The surface this antibody covers is a face of beta strands, bordered by a helix and by loops that carry acidic side chains. It belongs to a cation transporter from Pseudomonadota, and the sequence used here may be just one domain of that protein.

The target sequence: MSTYTLHITGMTCDHCARTAEDALNALPGVTAQVSYEEGIAQVMSPKDVAIERLIERVEAKGFKARLSE

The starting antibody Fv: VH: EVQLVQSGAEVKKPGESLKISCRGSGYTYRVNLFGWVRQMPGKGLEWMGIIYLRKDVTRYSPSFQGQVTISADKSINTAYLQWSSLKASDTAMYYCARRGSSSGGYKALKFYWGQGTLVTVSS VL: DIQMTQSPSSLSASVGDRVTITCRASQSVRIFLNWYQQKPGKTPKLLIYANSFLESGVPSRFSGSGSGTDFTLTISSLQPEDFATYYCQQDNFKSRISFGQGTKVEIK

Predicted complex (target, then binder):
């Protein structure tokens, strides 16, 4: 398991954060939570899940995401 | 290295006001929140409240709502904890904690802690 | 709000003992639980975050397990420097952050 922090922009309310959170948690073995107030996702994922897939899941919901560098 | 430096110990009388500070040092692009934690003598840790810097929202734990004011000045990376009228029961150690995302290589989401500010309120 | 209950409140153990401390949440926090160590007169030190991730520089004798409402901190072989009070802390983003009451570990 690996841990990541994603920066998320384009969320306008707590419901947006739940939408992004659900998108991440739909990936097998991924556990995530998303904060609207902080504009972040805390993600724990299997090592074989590419970071790009995490980002794609969030962006598919209409938000922008990037890995903390 | 990121550090939180709190203002010095305070000795006060009941009814006096007080504002203590917590300044982050080191380079961070984004501090997402500051929080304040009380520890009464011989007791456990209690979250008092959190200020979310991105949305300028403060959320207090119920027992601290209306008892203290939490604020921040983002331009100097500083959080404040303020009482308008101190009570003897406010005697405690006060810790600040922060969480943020930065381009400085921090991947794990965690709190960083200040050294504590001892506040003593006695007649 | 989510109430966190630790047990025991205190314990005495010998160097080399296996020590377990439990933390129970009043509602599910999934895996978003941290463990802290605090020595007298010192700032709390993070040991474990997100239930089972070991903080950098923390000895591997410390481990966290559990999920949902029931969590355990384990010290596999207690050392003299492990005399401290231990706190669990939930960090579920949907609720206010809260601590357990603490568990004092005495080495004797």

All structures and outcomes here are computed, and none has been checked by experiment. Numbering runs sequentially along each chain, without an antibody numbering scheme. Binder residues are marked heavy or light, and all others are the target's. Each design edits the baseline, meaning the best design so far.

What do heavy Y52R and S101R do together? Heavy Y52 rests against target E37 and E38, while heavy S101 grazes target T5, H7 and I40.

Result: The design ranks lower and is dropped. Heavy R52 forms a salt bridge with target E38 and heavy R101 reaches target E69, but heavy L33 loses its contact with E38. The new charge pair may not repay the disturbed packing.

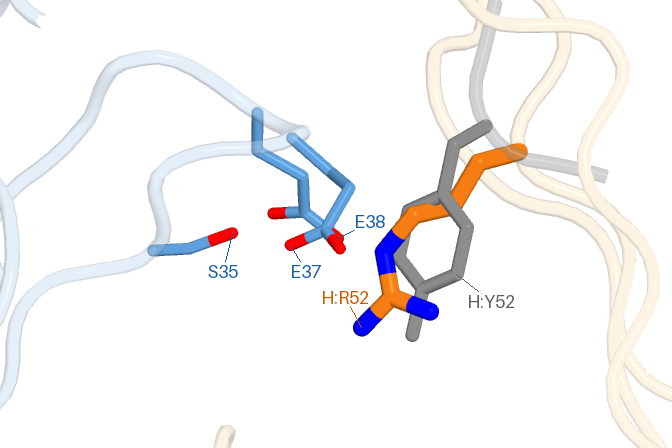
Heavy Y52R beside target E37 and E38, with the old side chain gray, the new one orange and target residues blue. These views use one predicted model apiece and draw its polar contacts as dashes; some don't hold up in repeat predictions, and the text doesn't count them.

How does light K94H fare? This CDR-L3 lysine pairs with target E21 on the helix and lies near the positively charged R18.

Result: The edit is predicted to improve binding and enters the baseline. Histidine hydrogen-bonds to target D14 and E21 and lies against R18. Being mostly neutral, it probably relieves the repulsion from that arginine.

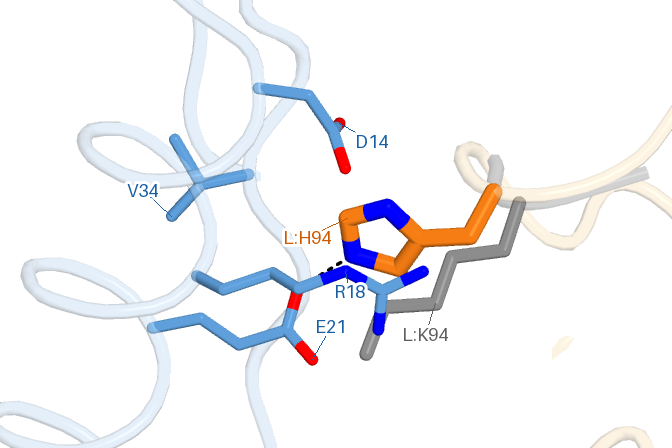
Light K94H with target D14, R18 and E21.

What about heavy V57T with light I31L? The valine has no lasting target contact, and the isoleucine sits on target T31 and M44.

Result: The calculation favors the pair, and both carry forward. Leucine keeps the same partners, while threonine brushes target E37. Such small contact changes do not explain the gain.

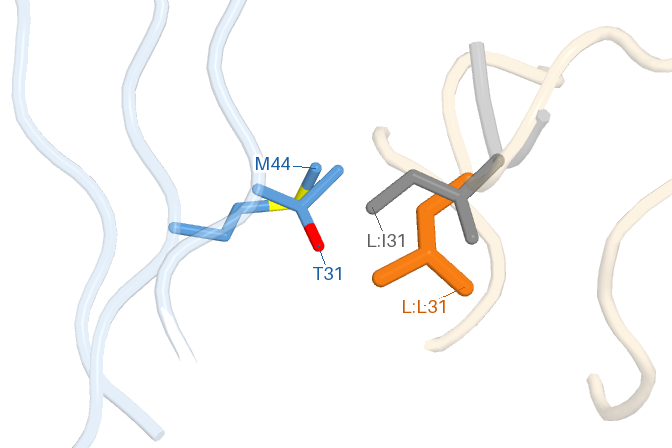
Light I31L against target T31 and M44.

Do heavy S102P and light R30K shift the ranking? The serine skims target E69. The arginine forms a salt bridge with target E21, touches T31 and hydrogen-bonds to the A32 backbone.

Result: The ranking is about the same, so the baseline stands. Lysine gives up the backbone bond but retains the other contacts, which may be enough. Proline finds no steady partner.

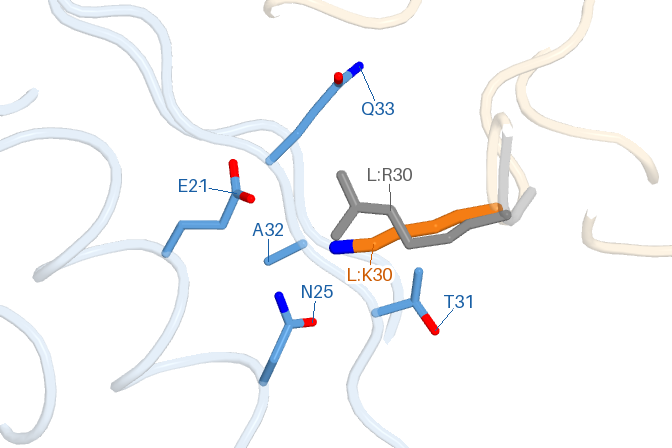
Light R30K near target E21, T31 and A32.

What happens with heavy Y52H and R99N plus light R30D and L31W? Both original heavy residues contact target E38, the arginine through a salt bridge. Light R30 pairs with target E21, and light L31 covers target T31 and M44.

Result: This is a far poorer predicted binder and is discarded. Its placement is too uncertain to read contacts from. Removing both salt bridges and putting an acid near target E21 are plausible causes, though no edit can be singled out.

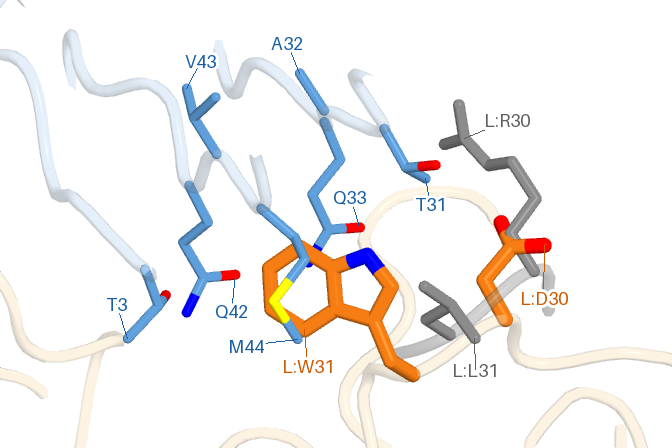
Light R30D and L31W with target T31, A32 and M44.

Where do heavy R30S, R59L, Y106D and L109V lead? In that order, the old residues graze target H7, pair with E37, touch L67, and lie against I40 and Q42.

Result: The design ties roughly with the baseline and is not kept. The first three positions lose contact, while valine holds target I40 and Q42 and adds T5. Either the lost contacts matter little or gains offset them.

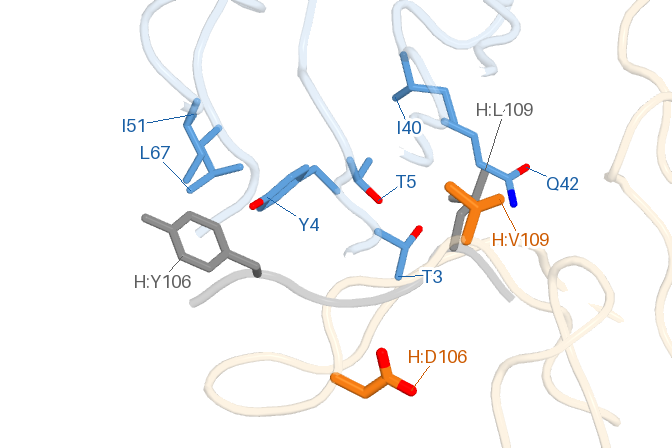
Heavy L109V and Y106D among target T5, I40, Q42 and L67.

How do heavy R99D, S102L and L109P combine with light F32W? The old heavy residues respectively pair with target E38, skim E69, and touch I40 and Q42. Light F32 spreads across target T31, A32, Q33, Q42 and M44.

Result: The combination is strongly disfavored, leaving the baseline intact. Tryptophan keeps the phenylalanine's partners and leucine reaches target T5 and I40, but proline loses I40. Aspartate faces target E38, turning attraction into repulsion, a likely contributor to the drop.

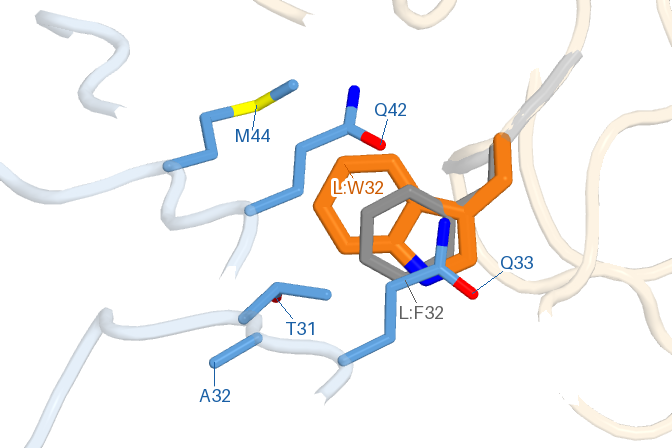
Light F32W over target T31, A32, Q33, Q42 and M44.

What does light F32Q do alone? It replaces that same ring on the target's strands with a flexible, polar side chain.

Result: The edit is expected to hurt binding and is left behind. Of the ring's partners, glutamine retains only target Q33, and light R30 loses its bond to target A32. New hydrogen bonds appear, but they seem a poor substitute for a broad, flat packing surface.

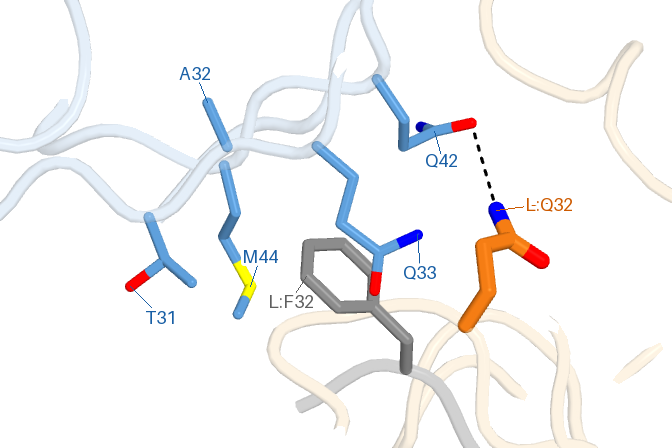
Light F32Q with target Q33, Q42 and M44.

What comes of heavy D56S, S102P, G104S and A108P? The aspartate has no steady partner. The other three, all in CDR-H3, make only glancing contact: serine and glycine with target E69, alanine with T3 and T5.

Result: This design ranks higher and becomes the baseline. Heavy P102 settles on target T5, heavy S104 brushes target S68, and the other two edited residues make no lasting contact. Elsewhere, heavy N32 gains contact with target E38, and heavy R54 with target Y36. Prolines restrict the backbone and may steady the loop, but the credit belongs to the set.

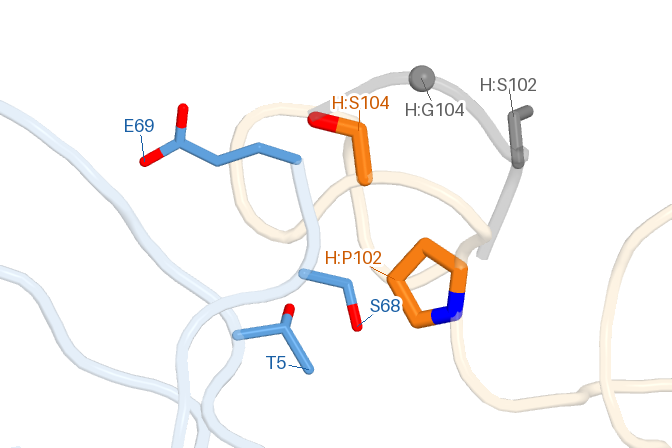
Heavy S102P and G104S near target T5, S68 and E69, with the old binder laid onto the new pose.

Does heavy S103M make a difference? The serine only skims S68 and E69 at the end of the target chain.

Result: Predicted binding is essentially unchanged, and serine stays. Methionine makes the same faint contacts, suggesting that it finds no pocket to fill.

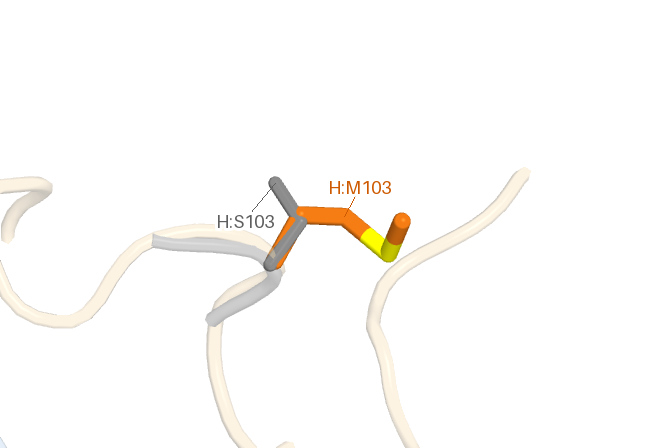
Heavy S103M, with no target residue near enough to draw.

How about heavy N32D and S101N with light L31G and F93L? Heavy N32 hydrogen-bonds to the target E38 backbone, and heavy S101 grazes target H7, E38 and I40. Light L31 covers target T31 and M44, while light F93 spans target Q33, V34, S35, I40 and Q42.

Result: Together they are predicted to impair binding, so none is kept. Heavy N101 gains a hydrogen bond to target H7, but heavy D32 loses the backbone bond. Glycine scarcely reaches target M44, and light L93 lets go of target V34, I40 and Q42. Thinner coverage of the strands probably contributes.

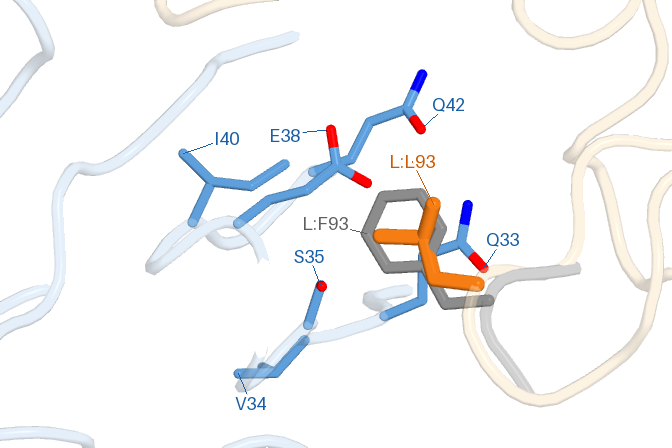
Light F93L beside target Q33, V34, S35, I40 and Q42.

What is the effect of heavy S104D? The serine lightly touches target S68.

Result: The calculation has no real preference, and the baseline holds. Aspartate grazes target L67 as nearby backbone hydrogen bonds change partners. This edge of the interface appears adaptable.

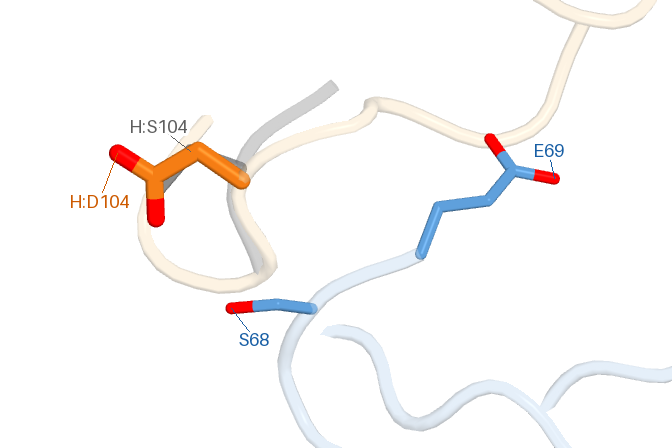
Heavy S104D near target S68 and E69.

What follows from light F32M and F93H? Between them, the two phenylalanines cover target T31 through S35, along with I40, Q42 and M44.

Result: The design ranks far lower and is set aside. Methionine reaches only target Q33 and Q42. Histidine hydrogen-bonds to Q42 but loses V34, I40 and the backbone bond with Q33. The strands seem to prefer large nonpolar rings.

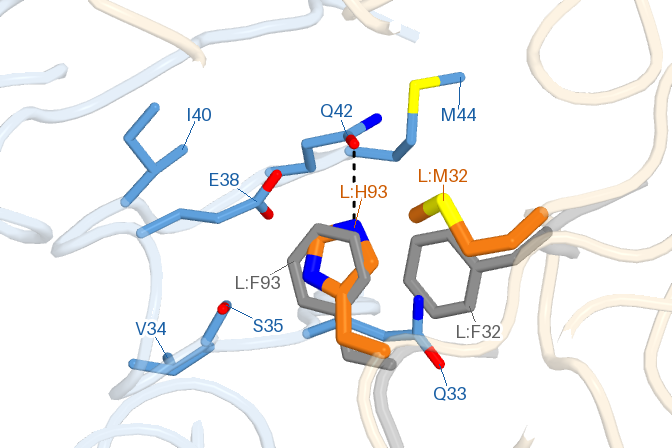
Light F93H and F32M over target Q33, I40, Q42 and M44.

How do heavy R99K and light L31Q compare with the baseline? The arginine forms a salt bridge with target E38, and the leucine lies on T31 and M44.

Result: They make a poorer predicted binder and are not adopted. Glutamine keeps the leucine's partners, but lysine has no stable contact. Positive charge alone may be insufficient without arginine's reach and forked tip, although a polar group against target M44 could also cost something.

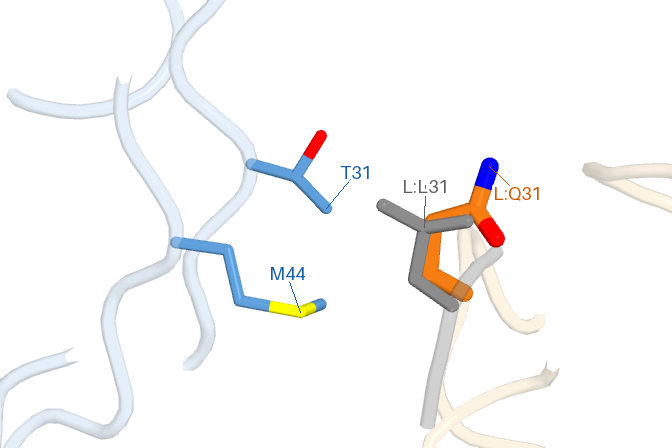
Light L31Q against target T31 and M44.

What does light H94W change? The histidine touches target R18 and E21, hydrogen-bonding to the latter.

Result: The design ranks about level, so histidine remains. Tryptophan merely brushes target R18. This suggests that the earlier gain here owes more to removing lysine's charge than to histidine's hydrogen bonds.

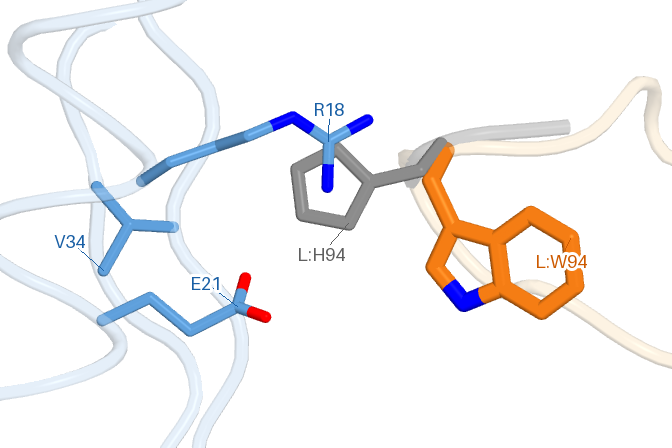
Light H94W with target R18, E21 and V34.

How do heavy S101L and L109T fare? The serine grazes target H7, E38 and I40, and the leucine rests on I40 and Q42.

Result: The calculation disfavors the pair, and the baseline stays. Both new residues touch target I40, and threonine gains a backbone hydrogen bond with T5 but loses Q42. Reduced nonpolar packing may matter, though the edits cannot be separated.

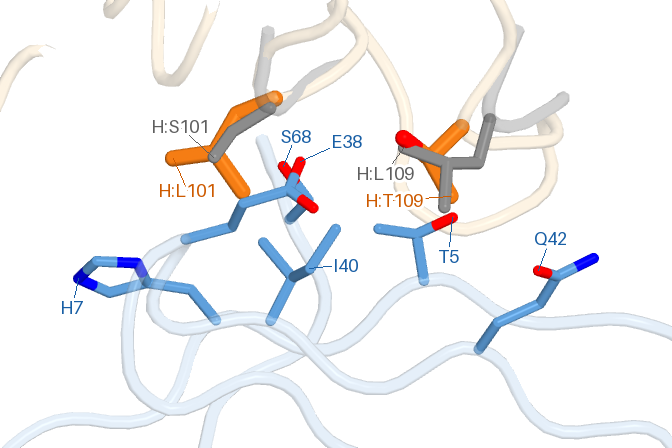
Heavy L109T and S101L among target T5, I40 and Q42.

The best design overall carries heavy D56S, V57T, S102P, G104S and A108P, with light I31L and K94H. It ranks far higher than the start, and its interface is predicted with confidence.

Its sequence: VH: EVQLVQSGAEVKKPGESLKISCRGSGYTYRVNLFGWVRQMPGKGLEWMGIIYLRKSTTRYSPSFQGQVTISADKSINTAYLQWSSLKASDTAMYYCARRGSPSSGYKPLKFYWGQGTLVTVSS VL: DIQMTQSPSSLSASVGDRVTITCRASQSVRLFLNWYQQKPGKTPKLLIYANSFLESGVPSRFSGSGSGTDFTLTISSLQPEDFATYYCQQDNFHSRISFGQGTKVEIK

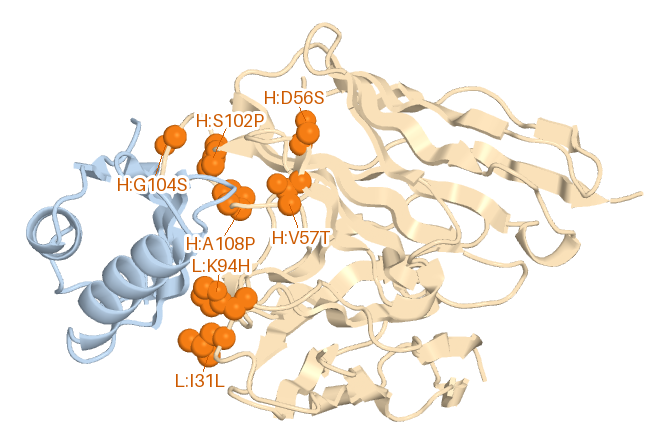
The final complex, with the target pale blue, the binder pale orange and side chains that differ from the start as orange spheres.

Against this target, the predictions favor broad nonpolar coverage of the strands. Phenylalanines at light 32 and 93 supply much of it, flanked by leucines at light 31 and heavy 109. The evidence is most direct for light 32, the only one of these edited alone.

Around that center, they favor arginine at heavy 99 and tyrosine at heavy 52 against target E38, a positive side chain at light 30 for target E21, and a neutral one at light 94 beside target R18. Prolines at heavy 102 and 108 belong to a favored set, while heavy 103 and 104 tolerate the changes tried. The edits to avoid, as far as these mostly combined designs show, are those that shrink the two phenylalanines or make them polar, replace heavy R99, or bring like charges together.